The starting design is a 113-residue nanobody (VHH) directed at large ribosomal subunit protein eL31 of Tetrahymena thermophila. All structures and binding effects described here come from computation and have not been measured in the laboratory.

Target sequence: MVKQEEKSIDTTVNLHKQCHKISFKKKAPRAIREIVAIAKKTMGTDDVRIDTELNKFIWSNGIRNIPRRVRVRLCKRKNEEEGAQSQFYTLVQHLQVDSYHGLLTEKTKAE

Starting nanobody: EVQLVESGGGVVQPGGSLRLSCVASRIFGFISNVAWYRQTPGNQRDWLATIYIFGRESYADSVKGRFTVSRDNAKNTVYLQMNSLRPEDTALYYCRDLVSGYWGQGTLVTVSS

Computed backbone of the complex, before any changes:
Amino acid sequence: MVKQEEKSIDTTVNLHKQCHKISFKKKAPRAIREIVAIAKKTMGTDDVRIDTELNKFIWSNGIRNIPRRVRVRLCKRKNEEEGAQSQFYTLVQHLQVDSYHGLLTEKTKAE
Amino acid sequence: EVQLVESGGGVVQPGGSLRLSCVASRIFGFISNVAWYRQTPGNQRDWLATIYIFGRESYADSVKGRFTVSRDNAKNTVYLQMNSLRPEDTALYYCRDLVSGYWGQGTLVTVSS
């Protein structure tokens, strides 16, 4: 049984592979769906929140034209909102990088 | 900076129904995870329901079965359908964008005979 605690993981998502064969009209929503799915699997939370800057990056060239890859930080945080049902949520942040070469999935400091 | 505007509040008799709307502007793409809350004077805001970006829903026990949350991504709108309203549902209703934490201005629902 995995103890629930705050943590952060940096990882690269290959959107090109995940969005192959999808209608041009749905590429950006599908990219976000894939990022959400990865965050749920990796961090174990149903409440996944896409940071505004990441969302801007994915949608920057319209609904039909998405980046091939994106580096993200998955930040699992305690949900301290009043009345919240989920104990934890995951915030997915954009990490702007010059190159994706050699970048591996890495644990980072909880933020 | 996301901007949220609630509407659809009004006066309704017990047992009646209302549909509230939460319209988002100043966003890229689709409206994100949105939660509905309500507040009575002098009290804290109570969570009612959450709808996630891809359609999953979660409800507080107090409204489960009576309230339904839904979304229309093309209109950047989230809805709260309230059925079987009771006088204790009288409150100011807010939507909140869970990414930014910003609240709408609220829409008043009054349930009275």
């Amino acid at each position: 049984m995995v103890k629930q605690e705050e943590k952060s993981i940096d990882t690269t998502v290959n959107l090109h592979k995940q969005c192959h064969k999808i209608s041009f009209k749905k590429k950006a929503p599908r990219a976000i769906r894939e990022i959400v799915a990865i965050a749920k699997k990796t961090m174990g939370t149903d409440d996944v929140r896409i940071d505004t800057e990441l969302n801007k990056f994915i949608w920057s060239n319209g609904i039909r034209n998405i980046p091939r890859r994106v580096r993200v930080r998955l930040c699992k945080r305690k949900n301290e909102e009043e009345g919240a049902q989920s104990q934890f949520y995951t915030l997915v942040q954009h990490l702007q990088v010059d190159s994706y070469h050699g970048l591996l999935t890495e644990k980072t400091k909880a933020e | 900076e996301v901007q949220l505007v609630e509407s659809g509040g009004g006066v309704v008799q017990p047992g009646g129904s209302l549909r509230l709307s939460c319209v988002a502007s100043r966003i890229f793409g689709f409206i994100s995870n949105v939660a509905w809350y309500r507040q009575t004077p002098g009290n804290q805001r109570d969570w009612l329901a959450t709808i996630y970006i891809f359609g999953r829903e979660s409800y507080a026990d107090s409204v489960k079965g009576r309230f339904t949350v839904s979304r229309d991504n093309a209109k950047n709108t989230v809805y709260l359908q309230m059925n079987s309203l009771r006088p204790e549902d009288t409150a100011l209703y807010y939507c909140r964008d869970l990414v930014s934490g910003y609240w709408g201005q609220g829409t008043l629902v009054t349930v009275s005979s």

Residues are numbered sequentially along each chain, without an antibody numbering scheme. In CDR1, Phe28 and Phe30 lie against target Pro29, Asn55, Lys56 and Trp59, while Asn33 hydrogen-bonds to target Asp47 and the Val48 backbone. CDR2 sets Phe54 on the target helix carrying Ile32, Arg33 and Val36. CDR3 covers target Arg49, on a strand, and forms a salt bridge to Glu81, in a target loop that framework Trp47 also touches.

Each variant edits the nanobody template, meaning the best design so far.

## Variant 1

Phe30→Ile/Phe54→Leu replaces two aromatic rings, the first resting on target Pro29 and Trp59, the second on target Ile32, Arg33 and Val36. Predicted binding is essentially unchanged, and the template stays.

Ile30 keeps target Trp59 and adds a backbone hydrogen bond to Asn55, while Leu54 keeps target Arg33 and Val36. Nanobody Ser32 gains a hydrogen bond to the target Ile50 backbone, and Ile53 takes over contact with target Ile32. Gains and losses seem to balance.

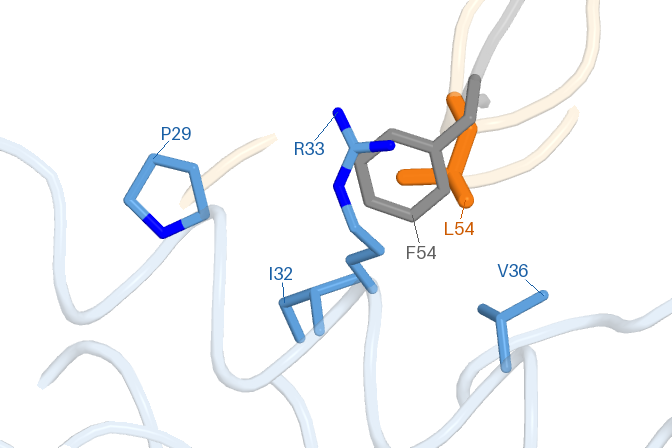
Phe54→Leu beside target Pro29, Ile32, Arg33 and Val36, with the old side chain gray, the new one orange and target residues blue. Dashes in these pictures mark polar contacts in a single prediction; the description keeps to bonds found in a majority of the models.

## Variant 2

Phe30→Ile/Leu98→Trp pairs the same CDR1 edit with one at Leu98, which lies on target Arg49 and bonds to it through the backbone. The modelled interaction gets stronger, and both edits enter the template.

Trp98 preserves the Arg49 contacts and also reaches target Glu81, through packing and a hydrogen bond. Ile30 touches target Pro29 and Trp59 and bonds to Asn55, and the Ser32 bond appears again. The broad indole plausibly helps by spanning strand and loop, although neither edit is tested alone.

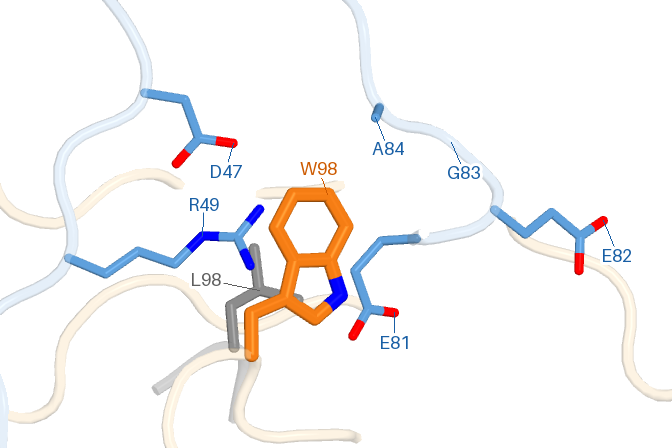
Leu98→Trp with target Asp47, Arg49 and Glu81 through Ala84.

## Variant 3

Ile30→Val/Arg96→Lys shortens the side chain on target Pro29 and Trp59 and changes the cation that lies along target Glu81 and pairs with it. Predicted affinity decreases, so neither edit is kept.

Val30 no longer reaches target Pro29. Lys96 retains the salt bridge without the packing, and Trp98 loses its hydrogen bond to Glu81. Looser contact at either site could be responsible.

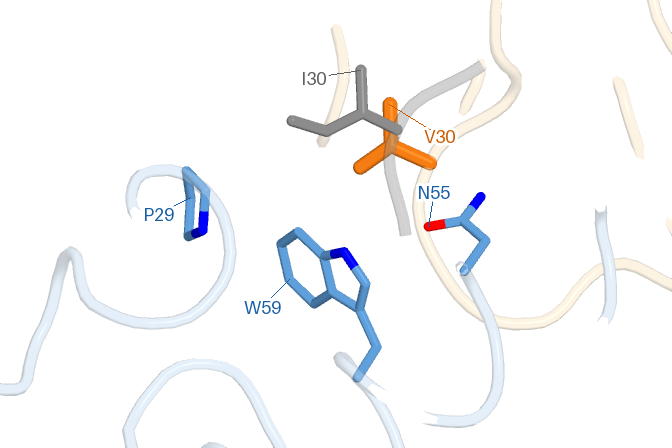
Ile30→Val with target Pro29, Asn55 and Trp59.

## Variant 4

In Gly29→Ser/Ile53→Leu, both original residues make only glancing contact: Gly29 with target Asn55 and Trp59, Ile53 with target Ile32, Val36, Val48 and Ile50. Predicted binding is sharply reduced, and the pair is discarded.

The replacements also barely meet the target, but Phe28 loses target Lys56, Ile30 loses target Pro29, and Trp98 loses its bond to Glu81. Glycine may permit a CDR1 shape that serine disfavors, or leucine may fit the hydrophobic patch less well.

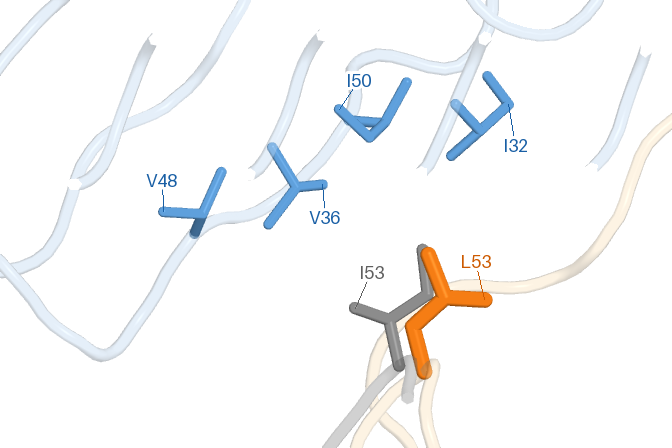
Ile53→Leu with target Ile32, Val36, Val48 and Ile50.

## Variant 5

Ile30→Ser/Arg96→Val puts a small polar residue where isoleucine meets target Pro29 and Trp59, and a neutral one where arginine pairs with target Glu81. The combination is expected to hurt badly and is rejected.

The complex cannot be modelled reliably, so new contacts are unknown. Removing a hydrophobic anchor and a salt bridge together is a plausible cause.

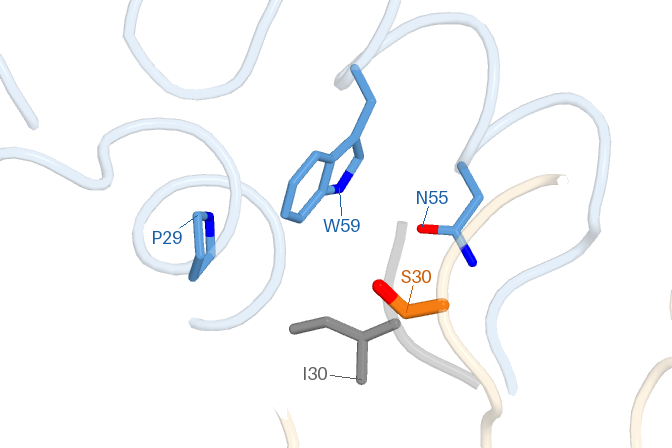
Ile30→Ser, laid onto the template's pose, with target Pro29, Asn55 and Trp59.

## Variant 6

Phe28→Arg/Asn33→Trp alters the ring on target Lys56 and the amide that bonds to target Asp47 and the Val48 backbone. The modelled interaction gets much weaker, and the template is retained.

No dependable binding geometry emerges. Arginine would bring positive charge near target Lys56, and tryptophan is probably too bulky to reproduce asparagine's hydrogen bonds.

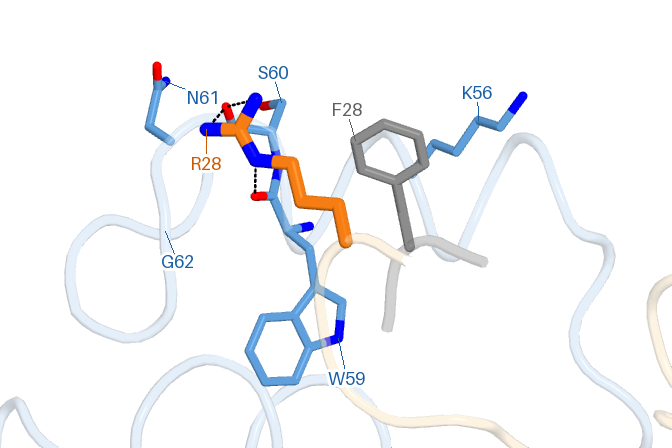
Phe28→Arg with target Lys56 and Trp59 through Gly62.

## Variant 7

Gly29→Val/Ile30→Leu changes adjacent CDR1 residues, one grazing target Asn55 and Trp59, the other seated on target Pro29 and Trp59. Predicted affinity decreases, and the edits are dropped.

Val29 now contacts target Trp59, and Leu30 shifts to target Ile32. Nanobody Ser32 and Asn33 lose their bonds to the backbone of target Ile50 and Val48, suggesting that the loop sits less well against the strand.

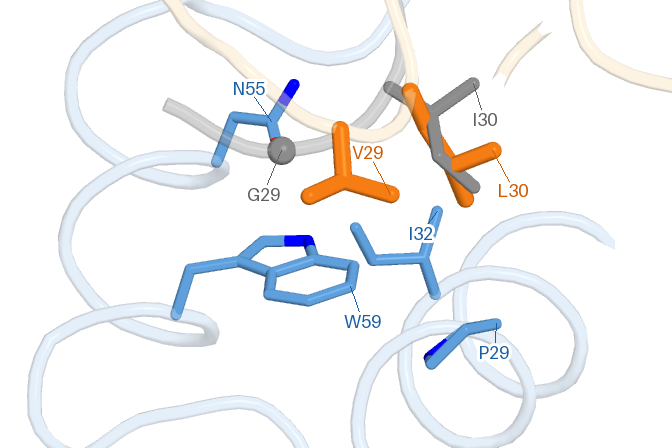
Ile30→Leu and Gly29→Val with target Pro29, Ile32, Asn55 and Trp59.

## Variant 8

Arg56→Asn/Trp98→Leu removes an arginine only loosely associated with target Asp46 and Asp47, along with the indole spanning target Arg49 and Glu81. Predicted binding is greatly reduced, so the template stands.

Asn56 finds no stable partner, and Leu98 holds Arg49 but not Glu81. Nanobody Trp47 loses its backbone bond to target Glu82, CDR1 loosens, and Val99 gains contact with target Ile50 and Asp51. The result is consistent with Trp98 securing the target loop, though Arg56 may matter too.

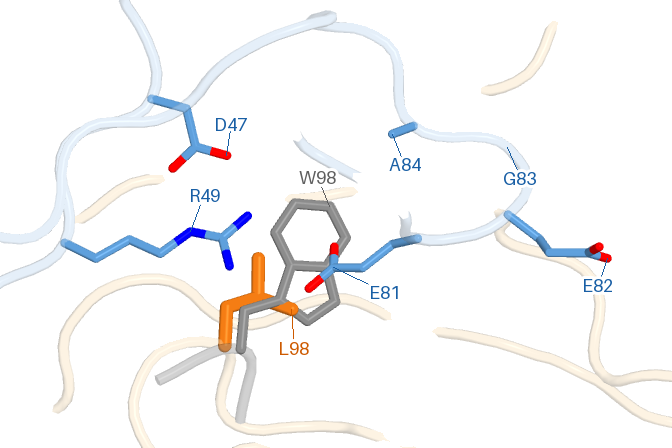
Trp98→Leu with target Asp47, Arg49 and Glu81 through Ala84.

## Variant 9

Gly29→Ala/Ile30→Val adds a methyl group to the glycine near target Asn55 and Trp59 and removes one from the isoleucine on target Pro29 and Trp59. Predicted affinity decreases steeply, and neither edit is adopted.

Ala29 only brushes target Asn55, Val30 keeps just its backbone bond to that residue, and Ser32 loses its bond to target Ile50. Neither new residue covers Trp59, which probably contributes to the drop.

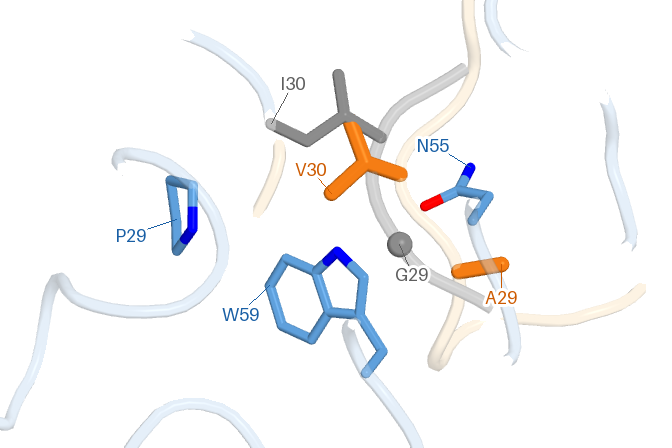
Ile30→Val and Gly29→Ala with target Pro29, Asn55 and Trp59.

## Variant 10

Phe28→Glu/Ile30→Phe places an acid where the ring lies on target Lys56 and restores the original residue against target Pro29 and Trp59. The modelled interaction gets weaker, leaving the template as it is.

Glu28 bonds to target Asn55 through its backbone but forms no salt bridge with Lys56. Phe30 matches the isoleucine's contacts, while the Ser32 bond is lost. Target Lys56 may serve better as a packing surface than as a charge partner.

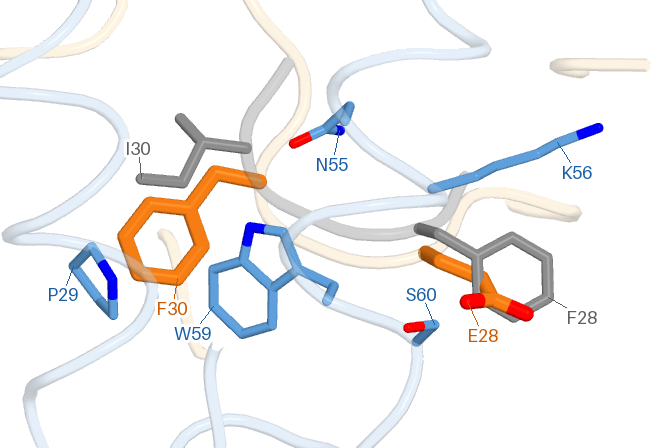
Ile30→Phe and Phe28→Glu with target Pro29, Asn55, Lys56, Trp59 and Ser60.

## Variant 11

Arg96→Lys/Val99→Leu edits two CDR3 residues, the partner of target Glu81 and a valine originally resting on target Arg49. Predicted binding is improved, and this variant becomes the template.

Lys96 maintains the salt bridge, and Leu99 lies on target Ile50 and Asp51. Trp98 gives up its hydrogen bond to Glu81 but spreads onto target Asp47 and Gly83. Wider packing probably explains the gain. Lysine is evidently tolerated here, which casts more suspicion on Val30 in variant 3.

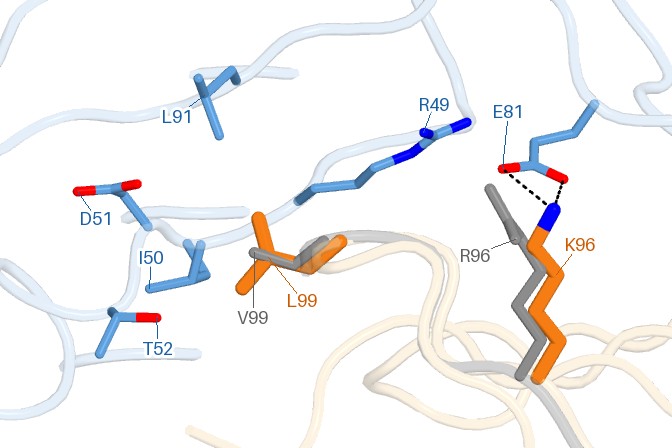
Val99→Leu and Arg96→Lys with target Arg49 through Thr52, Glu81 and Leu91.

## Variant 12

Phe28→Lys/Trp98→Arg substitutes cations for the ring on target Lys56 and the indole covering target Asp47, Arg49, Glu81 and Gly83. Together they are expected to hurt severely, and they are not carried forward.

Arg98 forms a salt bridge with Glu81 but sits close to the like-charged Arg49, while Lys28 lies against target Lys56 and Trp59. Nanobody Asn33 and Tyr37 lose bonds to the target backbone, and Leu99 leaves Ile50. Repulsion and lost aromatic surface likely outweigh the new ion pair.

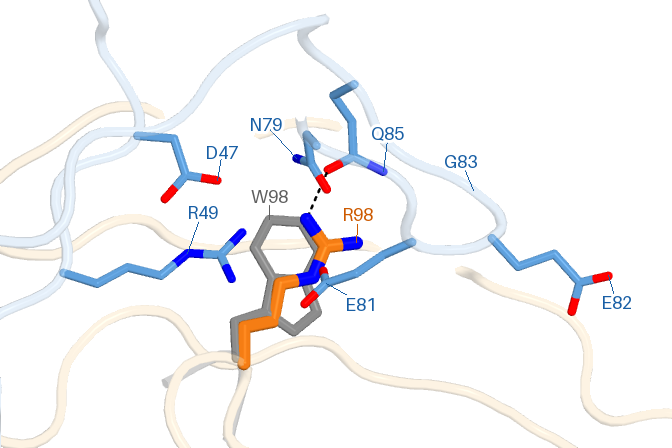
Trp98→Arg with target Asp47, Arg49, Asn79, Glu81 through Gly83, and Gln85.

## Variant 13

Ser32→Gly/Phe54→Met removes the hydroxyl bonded to the target Ile50 backbone and replaces the ring on target Ile32, Arg33 and Val36. Predicted affinity increases, and both edits join the template.

Gly32 makes no lasting contact, Met54 holds target Arg33 and Val36, and Ile30 leaves target Pro29. These contacts do not explain the gain, although added flexibility might let the loops settle. The Ser32 bond appears dispensable, so its loss in earlier variants may have been incidental.

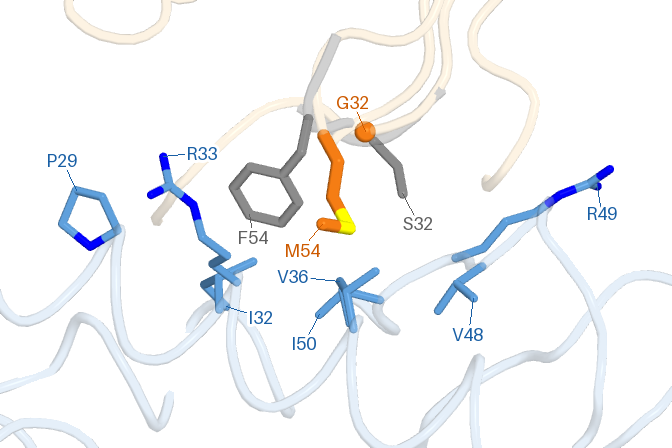
Phe54→Met and Ser32→Gly with target Pro29, Ile32, Arg33, Val36 and Val48 through Ile50.

## Variant 14

Gly29→Lys/Arg56→Lys changes the glycine bordering target Asn55 and Trp59 and the arginine that now hydrogen-bonds to target Gln85. Predicted binding is reduced, and the edits are set aside.

Lys29 rests on target Trp59 and Lys56 of the nanobody pairs with target Asp46, but Ile30 loses its backbone bond to target Asn55. A side chain at position 29 may again be distorting CDR1.

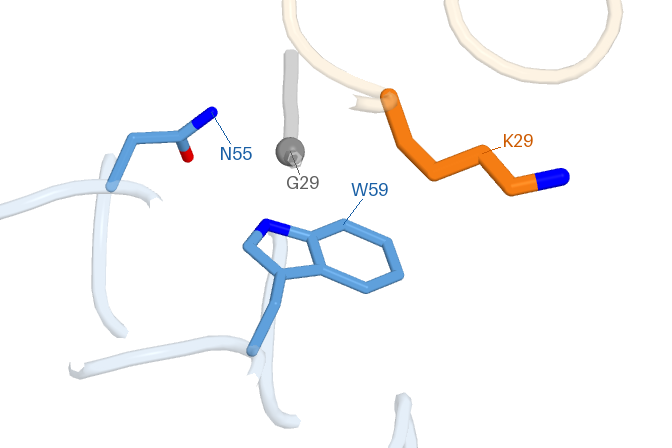
Gly29→Lys with target Asn55 and Trp59.

## Variant 15

Ile30→Thr/Ser58→Gly makes the residue now touching target Ile32 and Trp59 more polar and removes the side chain against target Gln85. The modelled interaction gets weaker, so the template is kept.

Thr30 retains target Ile32 and Asn55 but exchanges packing on Trp59 for a hydrogen bond. Gly58 scarcely reaches Gln85, and Trp98 trades target Asp47 for Ala84. The new bond seems not to repay the lost packing.

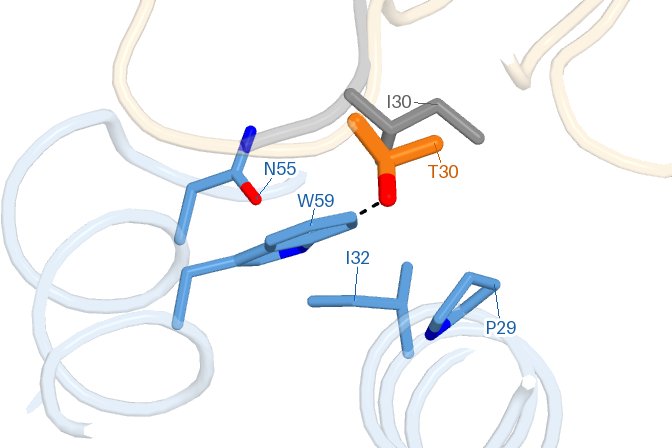
Ile30→Thr with target Pro29, Ile32, Asn55 and Trp59.

## Variant 16

Tyr52→Leu/Trp98→Arg replaces two aromatics that lie on target Asp47, the tryptophan also covering target Arg49, Glu81 and Gly83. Predicted affinity decreases markedly, and neither edit is retained.

Leu52 contacts target Asp46 and Asp47. Arg98 forms salt bridges with target Asp47 and Glu81 and bonds to Gln85, yet again sits beside Arg49, and nanobody Trp47 loses target Glu82. As in variant 12, ion pairs appear to be a poor substitute for the indole, though the second edit could share the blame.

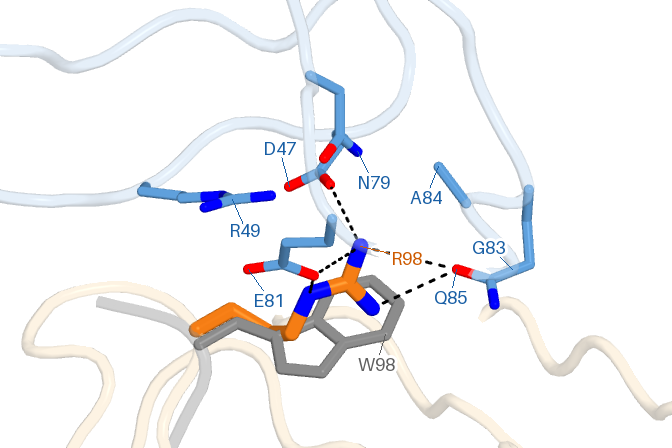
Trp98→Arg with target Asp47, Arg49, Asn79, Glu81 and Gly83 through Gln85.

## Final design and target preferences

The best design is variant 13, carrying Phe30→Ile/Ser32→Gly/Phe54→Met/Arg96→Lys/Leu98→Trp/Val99→Leu. Its predicted binding is greatly improved over the start, and its interface is modelled with confidence.

Final nanobody: EVQLVESGGGVVQPGGSLRLSCVASRIFGIIGNVAWYRQTPGNQRDWLATIYIMGRESYADSVKGRFTVSRDNAKNTVYLQMNSLRPEDTALYYCKDWLSGYWGQGTLVTVSS

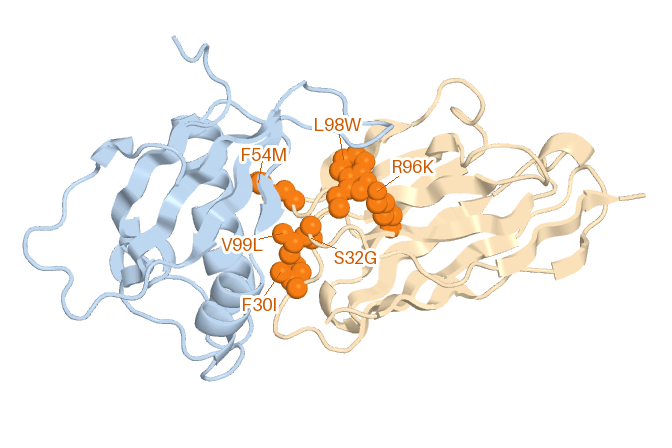
The final complex, with the target pale blue, the nanobody pale orange and side chains that differ from the start as orange spheres.

Because edits come in pairs, preferences at single positions are inferences. In CDR3, the predictions favor a broad aromatic at position 98 across target Asp47, Arg49, Glu81 and Gly83, a cation at 96 for target Glu81, and leucine at 99 on target Ile50 and Asp51. In CDR1, they favor Phe28 on target Lys56, glycine at 29, a sizeable hydrophobe such as isoleucine at 30 against target Trp59, and Asn33 bonded to target Asp47 and Val48. Position 32 needs no side chain. CDR2 is best served by a hydrophobe at 54 on target Arg33 and Val36, with Tyr52, Ile53, Arg56 and Ser58 left in place.

The predictions disfavor charged residues at 28, any tested side chain at 29, small or polar residues at 30, and arginine at 98 beside target Arg49. On this target, added salt bridges do not appear to make up for lost packing or a disturbed CDR1.